# Reading an antibody interface on a WYL domain-containing protein

The surface this antibody Fv covers on its target, a WYL domain-containing protein from Erythrobacteraceae, is a helix near the N-terminus, the loop leading into it, and neighbouring strands. The helix mixes charged and hydrophobic side chains, while the strands present mostly hydrophobic ones.

Target: MQHQSSFEFVQAVLGEAMRERTMVSATYNSSPLKLAPHQIVLRNNAFYLGAVNPNKSRRVDEDPALGYFKIDGLSEIALTGENFEPIPAEACAPVREGDQVIVALD

Starting design: VH: QVQLQQSGPRLVRPSQTLSLTCAISGDSITSFLNSWNWIRQSPSRGLEWLGYTQYIGNTQNDYAVSVKSRITVNPDTSRNQFTLQLNSVTPEDTALYYCARVDNAGIFKYWGQGTLVTVSS VL: QSALTQPASVSGSPGQSITISCTGTSSDSRTLGFGSWYQQHPDKAPKVLLYYVKPDSSGVSSRFSGSKSGNTASLTISGLQAEDQADYHCSSLTSDGHTVFGGGTKLTVL

Here is the predicted structure of the unmutated complex.
């Protein structure tokens, strides 16, 4: 059985991506995604990645926002060669009461 | 400021258990996304990662394949420290042992002072 | 035998540039970008020097810079100084979450 990436490895990829502002590729719920990592939060005793999915459909008047992805559901994570521009810090405020931001951009 | 202070015996006889302690100040052993690691260094093998303990809502441990059958790394949250136990040592386990904190990007940023452990009769 | 290969030694004269290589296996090529370079002076613990890859097409570089191509990471030290004489170690994180170190490179400043 092929071993999935460890939590330590996934967090290291995300840490590097946030430091360098580099997009990551990953598989989540059997779907390939390319994400712009902005933060790691502790939510309900689980770690989540707050990231922008640039391929998410939006209405013209809708501002970009973070989606939240359970970290232990991310597989085959890798750095890409593509950089991203962060959304404004005020748009990264916790969306749920009780979220604890553990790592954030800058 | 994070500081790691090592303690433990410097001479261990073959077949015994090597035990070292790393005391943490300036951070908590339960801080999220940091891991608490043991590394050793010898002229023949250079730097060799041995294993870690990490708190991510529960305790997670992992160990290098070369020592997995003999090693245990235990956290002690009440004393804010962690220990290395390496069973059944041989002279090939003679090395300079370090503890280190590894951050969320895999960086060994804070190191203990090192403990030279000699395994001999 | 280390999974990361470094030259055993390199040397250079003050003011020159030198490069230390660190080569991994192809099975870990996508993980090599998370490694770091560590400088170790005699009788001291290793000290993190810099991360492998620096995206610097327009930025200011220190005397220490890193790059990666394929399975090889490189540390370049420019403007070599006497205090740069030390051992240099590369590291990488495998997908299993294990850390591997290169065998180390002794840099001699002539």
């Amino acid at each position: 059985m092929q071993h999935q990436s460890s939590f330590e490895f996934v967090q290291a990829v995300l840490g590097e991506a946030m430091r360098e502002r580099t997009m990551v590729s990953a598989t989540y719920n059997s779907s390939p995604l390319k994400l712009a990592p902005h933060q790691i939060v502790l939510r309900n005793n689980a770690f989540y990645l707050g990231a922008v999915n640039p391929n998410k459909s939006r209405r013209v008047d809708e501002d970009p926002a973070l989606g939240y992805f359970k970290i232990d559901g991310l597989s085959e994570i890798a750095l890409t060669g593509e950089n991203f521009e962060p959304i404004p810090a005020e748009a990264c405020a916790p969306v749920r009461e009780g979220d604890q931001v553990i790592v954030a951009l800058d | 400021q994070v500081q790691l202070q090592q303690s433990g015996p410097r001479l261990v006889r073959p077949s015994q258990t090597l035990s070292l302690t790393c005391a943490i100040s300036g951070d908590s052993i339960t801080s999220f996304l940091n891991s608490w690691n043991w590394i050793r260094q010898s002229p023949s093998r250079g730097l060799e990662w041995l294993g870690y303990t990490q708190y991510i809502g529960n305790t997670q441990n992992d160990y290098a394949v070369s020592v997995k059958s003999r090693i245990t790394v235990n956290p002690d949250t009440s004393r804010n420290q962690f220990t290395l136990q390496l069973n059944s040592v041989t002279p090939e386990d003679t090395a300079l042992y370090y503890c280190a904190r590894v951050d969320n990007a895999g960086i060994f940023k804070y190191w203990g002072q090192g403990t030279l452990v000699t395994v001999s009769s | 035998q280390s999974a990361l290969t470094q030259p055993a030694s390199v040397s250079g004269s003050p003011g020159q540039s030198i490069t230390i290589s660190c080569t991994g296996t192809s099975s870990d090529s996508r993980t090599l970008g998370f490694g770091s370079w560590y400088q170790q002076h005699p009788d001291k613990a290793p000290k993190v020097l810099l991360y492998y890859v620096k995206p610097d097409s327009s930025g200011v570089s220190s005397r220490f810079s890193g790059s990666k191509s394929g399975n090889t990471a490189s540390l370049t030290i420019s403007g070599l100084q006497a205090e740069d004489q030390a051992d240099y170690h590369c590291s990488s994180l495998t997908s299993d979450g294990h850390t591997v170190f290169g065998g180390g490179t002794k840099l001699t400043v002539l």

Binder residues carry H: for the heavy chain or L: for the light chain, and target residues have no prefix. Numbering is sequential along each chain, not by an antibody scheme. Each variant is built on and compared with the template, the best design so far. All structures and outcomes here are a prediction model's judgement, not laboratory measurements.

## Variant 1

Q: H:Val102 grazes Glu8, H:Asp103 grazes Gln11, and L:Gly33 has no steady contact. What do H:V102Y, H:D103G and L:G33L do?

A: Predicted binding is reduced. No reliable pose emerges, so contacts cannot explain it, though a bulky tyrosine beside a flexible glycine may reshape CDR-H3.

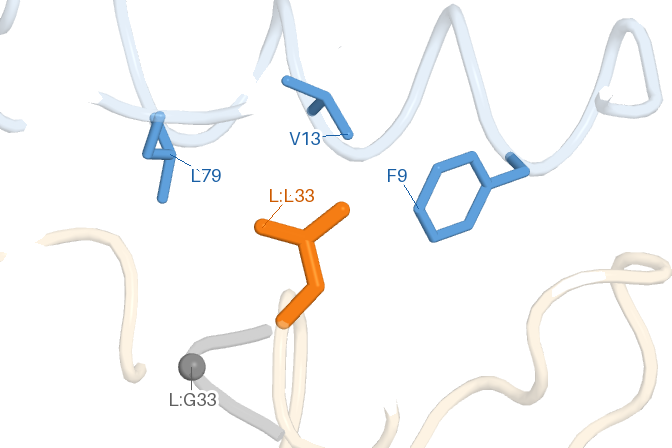
L:G33L laid onto the template's pose near Phe9, Val13 and Leu79, with the old residue gray, the new orange and the target blue. These views use one predicted model apiece and draw its polar contacts as dashes; only those that persist from model to model count as bonds in the text.

## Variant 2

Q: H:Ala105 rests on Gly15, L:Tyr51 lies against Arg19, and the L:Asp96 backbone hydrogen-bonds to Ser6. How do H:A105L, L:Y51W and L:D96H fare?

A: The set is predicted to be harmless, and the template stays. Leucine still covers Gly15, while tryptophan only brushes Glu16 and Arg19, and histidine skims His3 and Ser6. The extra bulk apparently finds little to grip.

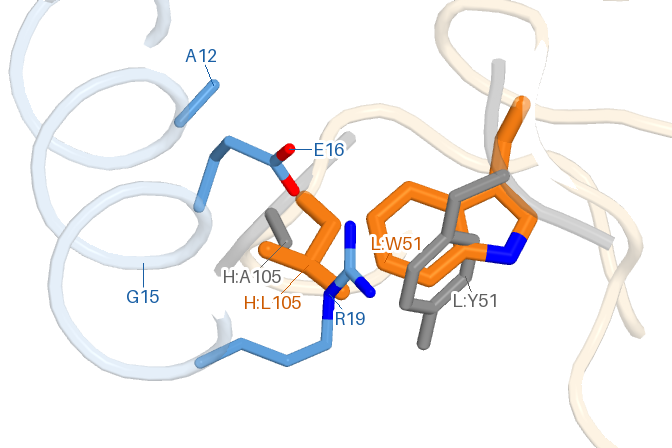
H:A105L and L:Y51W beside Ala12, Gly15, Glu16 and Arg19.

## Variant 3

Q: H:Asn104 shares a backbone hydrogen bond with Ala12, L:Tyr51 meets Arg19, and L:Asp96 bonds to Ser6. What follows from H:N104L, L:Y51F and L:D96E?

A: Predicted binding is essentially unchanged, so none is kept. Leucine loses the Ala12 bond but nestles against Gln11, Gly15 and Val103, perhaps an even trade. Phenylalanine just reaches Glu16 and Arg19, and glutamate preserves the backbone bond to Ser6.

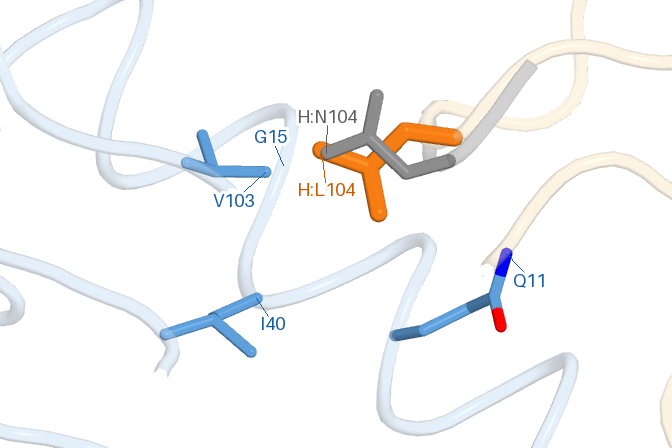
H:N104L among Gln11, Gly15, Ile40 and Val103.

## Variant 4

Q: H:Phe32 in CDR-H1 covers Leu42, Phe47 and Ile102, while L:Gly33 and L:Phe34 in CDR-L1 lack steady partners. What about H:F32I, L:G33L and L:F34P?

A: By the score it is about level, and the template stands. Isoleucine retains Phe47 and Ile102, leucine brushes Glu16, and proline finds no partner. Hydrogen bonds from H:Ser35 to Glu8 and H:Asn104 to Ala12 disappear. Position H:32 seems not to require a ring.

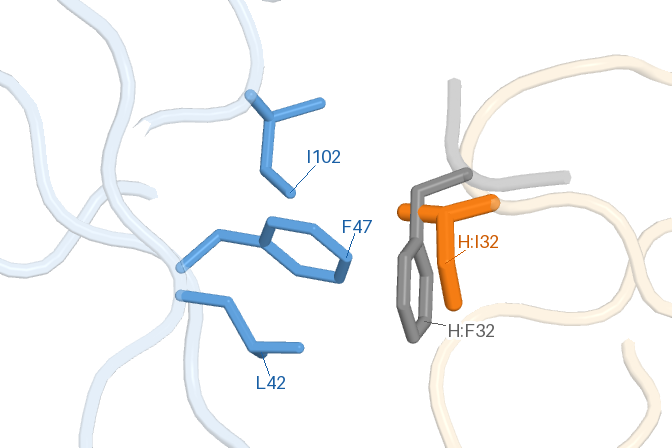
H:F32I beside Leu42, Phe47 and Ile102.

## Variant 5

Q: H:Leu33 sits among Phe7, Gln11, Ile40, Phe47 and Ile102, its backbone bonded to Gln11. H:Phe32 covers the adjoining strands, and L:Asp96 bonds to Ser6. What happens with H:F32V, H:L33Q and L:D96H?

A: The combination is predicted to be harmful, and the binder cannot be placed with confidence. Since L:D96H was tolerated in variant 2, suspicion falls on CDR-H1, where a smaller side chain and a polar amide would cover the hydrophobic patch poorly.

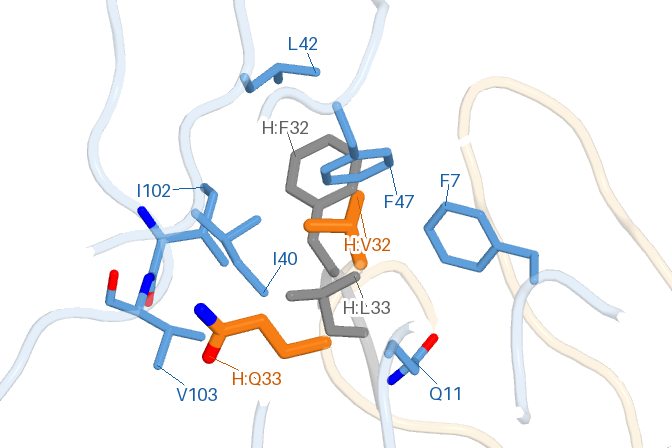
H:L33Q and H:F32V laid onto the template's pose near Phe7, Gln11, Phe47 and Ile102.

## Variant 6

Q: L:Leu93 in CDR-L3 presses on Phe9, H:Asp103 skims Gln11, and L:Phe34 has no regular partner. Where do H:D103R, L:F34Y and L:L93K lead?

A: This variant is inferior by the score and has no dependable pose. Charged lysine may suit the Phe9 ring poorly, although the charge reversal in CDR-H3 could also matter.

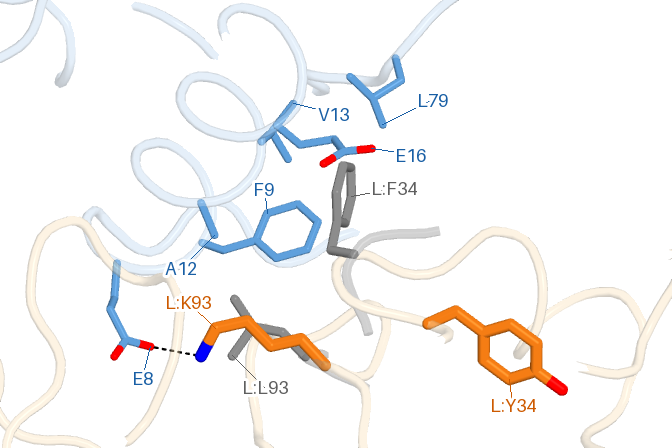
L:L93K and L:F34Y near Phe9, Ala12, Val13 and Glu16.

## Variant 7

Q: L:Val53 in CDR-L2 makes no lasting contact, and L:Leu93 meets Phe9. What do L:V53Y and L:L93V bring?

A: Predicted binding is reduced, with the pose left uncertain. Valine is hydrophobic but may be too short to reach Phe9; the tyrosine's effect cannot be separated out.

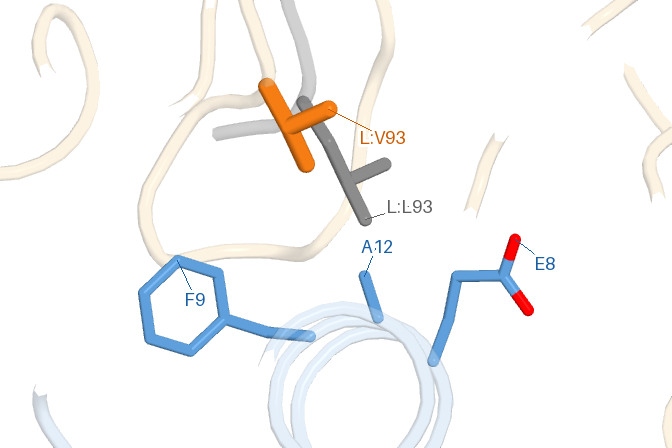
L:L93V beside Glu8, Phe9 and Ala12.

## Variant 8

Q: H:Ile56 in CDR-H2 lies against Phe7 and Phe47, and L:Leu93 against Phe9. How do H:I56Q and L:L93Y compare?

A: The pair is predicted to be harmful, so the starting design remains the template. Without a trustworthy pose, we can only suppose that tyrosine crowds the helix or that glutamine covers the aromatic rings less well.

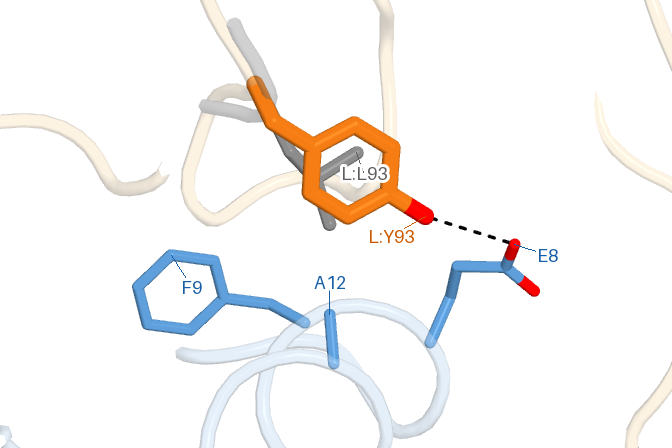
L:L93Y beside Glu8, Phe9 and Ala12.

## Variant 9

Q: H:Ile56 touches Phe7 and Phe47, L:Pro55 has no steady partner, and L:Ser95 meets Phe9 while pairing backbones with Ser6. What comes of H:I56R, L:P55R and L:S95R?

A: Predicted binding is greatly improved, and this becomes the template. L:Arg95 keeps serine's contacts, lies along Ser5, and adds hydrogen bonds to Ser5, Ser6 and the Ile77 backbone. H:Arg56 still touches both rings and forms a salt bridge with Glu8. L:Arg55 finds no steady contact, and the bond from H:Asn104 to Ala12 is lost.

Arginine plausibly suits H:56 and L:95 because its long stem can pack while its charged tip reaches polar groups. No single replacement can be credited, however.

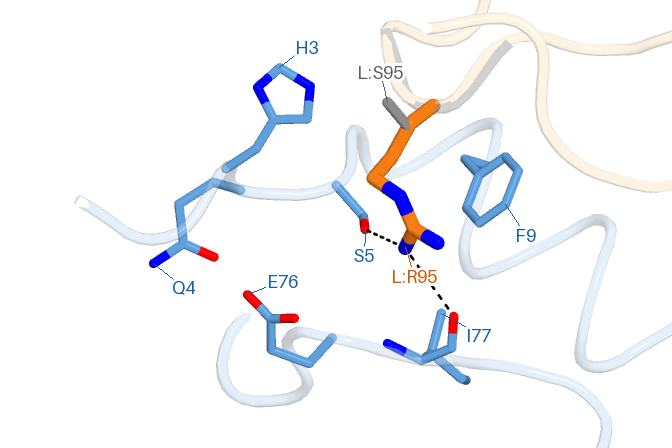
L:S95R among Ser5, Phe9, Glu76 and Ile77.

## Variant 10

Q: H:Leu33 occupies the patch around Phe7, Ile40, Phe47 and Ile102, H:Gly106 grazes Ala12, and L:Val53 lacks a partner. What do H:L33F, H:G106N and L:V53L do?

A: By the score, the variant is far inferior. Phenylalanine keeps Gln11, Ile40 and Ile102 and gains Val103, but leaves Phe7 and Phe47. The other replacements change little locally. H:Gln54 switches its hydrogen bond from Gln11 to Glu8, H:Arg56 loses Phe7, and L:Arg95 loses Ile77, although L:Tyr52 gains a bond to the Ala12 backbone. The larger ring may be shifting the whole interface.

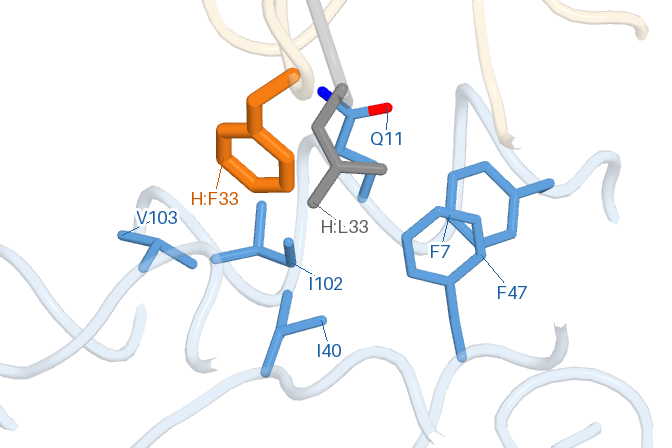
H:L33F among Phe7, Gln11, Ile40, Phe47, Ile102 and Val103.

## Variant 11

Q: In this template H:Gln54 bonds to Gln11, L:Phe34 rests on Ala12, Val13 and Glu16, and L:Arg95 engages Ser5, Ser6, Phe9 and Ile77. What about H:Q54I, L:F34I and L:R95A?

A: Predicted binding is sharply reduced. Alanine retains only the backbone bonds to Ser6, and H:Ile54 merely brushes Glu8. L:Ile34 keeps the same partners, so the contacts lost at the other two positions are the likelier cause.

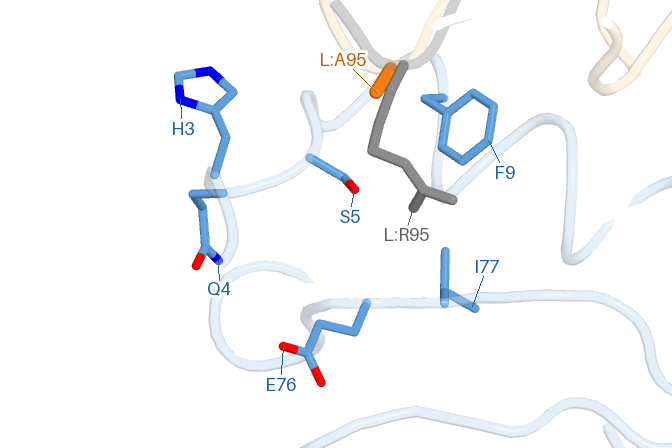
L:R95A near Ser5, Phe9, Glu76 and Ile77.

## Variant 12

Q: H:Phe32 covers Leu42, Phe47 and Ile102, and L:Phe34 covers Ala12, Val13 and Glu16. How do H:F32L and L:F34I fare?

A: The pair is predicted to be helpful, and both enter the template. H:Leu32 keeps only Ile102, L:Ile34 keeps Val13 and Glu16, and L:Arg55 now settles against Glu20. The thinner local contacts do not explain the gain; perhaps smaller side chains let the binder seat more comfortably.

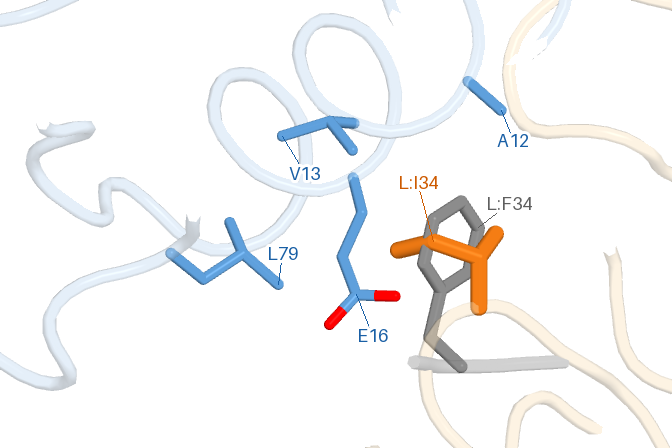
L:F34I beside Ala12, Val13, Glu16 and Leu79.

## Variant 13

Q: H:Ser35 now has no steady contact, and H:Gln54 bonds to Gln11. What follows from H:S35T and H:Q54Y?

A: They are predicted to be very harmful. Tyrosine finds no stable partner, and threonine only skims Glu8. H:Asn104 gains a backbone bond to Gln11, but H:Ala105 leaves Gly15 and L:Arg55 leaves Glu20. As in variant 11, losing glutamine's hydrogen-bonding amide is a plausible cost.

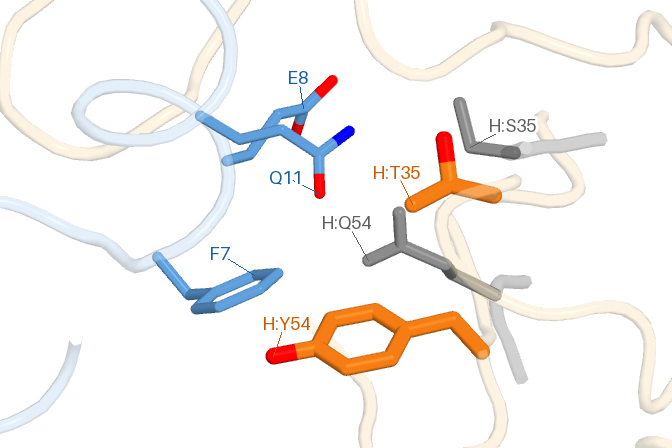
H:Q54Y and H:S35T near Phe7, Glu8 and Gln11.

## Variant 14

Q: L:Leu93 and L:Arg95 both touch Phe9, and the arginine also bonds to Ser5, Ser6 and Ile77. What happens with L:L93F and L:R95H?

A: The result is inferior by the score. Phenylalanine spreads over Glu8, Phe9 and Ala12. Histidine keeps Ser5, Ser6 and Phe9 and adds His3, but misses Ile77. Its shorter reach, or crowding at L:93, may outweigh the added packing.

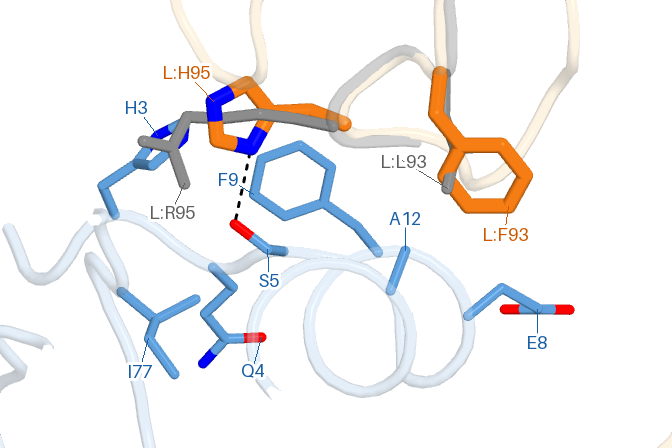
L:R95H and L:L93F among His3, Ser5, Glu8, Phe9, Ala12 and Ile77.

## Variant 15

Q: H:Val102, H:Asp103 and L:Gly33 have no steady target contacts in this template. Where do H:V102L, H:D103S and L:G33P lead?

A: Predicted binding is greatly reduced, and no convincing pose appears. Direct contacts offer no explanation, but these residues may support the shapes of their loops.

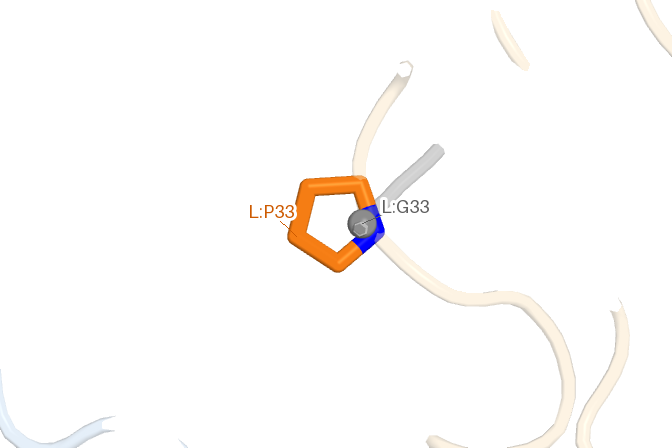
L:G33P laid onto the template's pose, with no target residue close enough to draw.

## Variant 16

Q: H:Ala105 rests on Gly15, while H:Ser35 and L:Thr31 lack steady partners. What do H:S35T, H:A105R and L:T31S bring?

A: This variant is far inferior by the score, and its placement is unresolved. Leucine was tolerated at H:105, so arginine's charge or length may be the difficulty. Yet H:S35T also appeared in variant 13 and could share the blame.

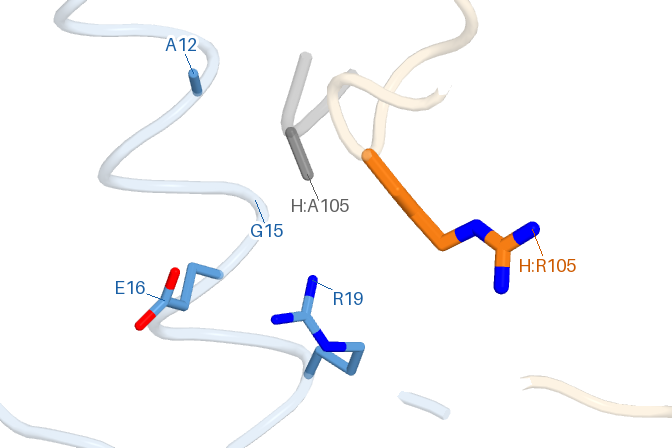
H:A105R laid onto the template's pose near Ala12, Gly15, Glu16 and Arg19.

## What the predictions favor

The best design is variant 12, carrying H:F32L, H:I56R, L:F34I, L:P55R and L:S95R. Its predicted binding is greatly improved over the start, and its modelled interface is moderately confident.

Final design: VH: QVQLQQSGPRLVRPSQTLSLTCAISGDSITSLLNSWNWIRQSPSRGLEWLGYTQYRGNTQNDYAVSVKSRITVNPDTSRNQFTLQLNSVTPEDTALYYCARVDNAGIFKYWGQGTLVTVSS VL: QSALTQPASVSGSPGQSITISCTGTSSDSRTLGIGSWYQQHPDKAPKVLLYYVKRDSSGVSSRFSGSKSGNTASLTISGLQAEDQADYHCSSLTRDGHTVFGGGTKLTVL

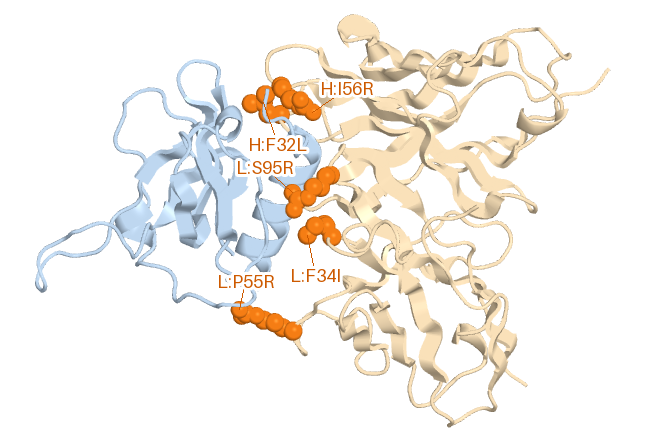
The final complex, with the target pale blue, the binder pale orange and side chains that differ from the start as orange spheres.

Because replacements always came in groups, the preferences at each position are inferences. On the hydrophobic patch, the predictions favor leucine at H:33, against Phe7, Phe47 and Ile102, with a medium-sized hydrophobic neighbour at H:32. Along the helix they favor glutamine at H:54 for Gln11, leucine at L:93 for Phe9, and isoleucine at L:34 for Val13 and Glu16. H:Tyr52 on Glu8, H:Ala105 on Gly15 and L:Tyr51 on Arg19 extend that coverage.

They also favor arginine's reach, most visibly at L:95, which links Ser5 to Ile77 while the backbone from L:95 to L:97 holds Ser6. L:Arg55 meets Glu20, and H:Arg56 rests on Phe7, though its Glu8 salt bridge does not persist in the final design.

The predictions disfavor variants with polar or aromatic replacements at H:33, shorter side chains in place of L:Arg95, or departures from H:Gln54 and L:Leu93. They also counsel caution at H:Ser35, H:Val102 and H:Asp103: despite little contact with the target in the final design, every variant that altered them fared worse.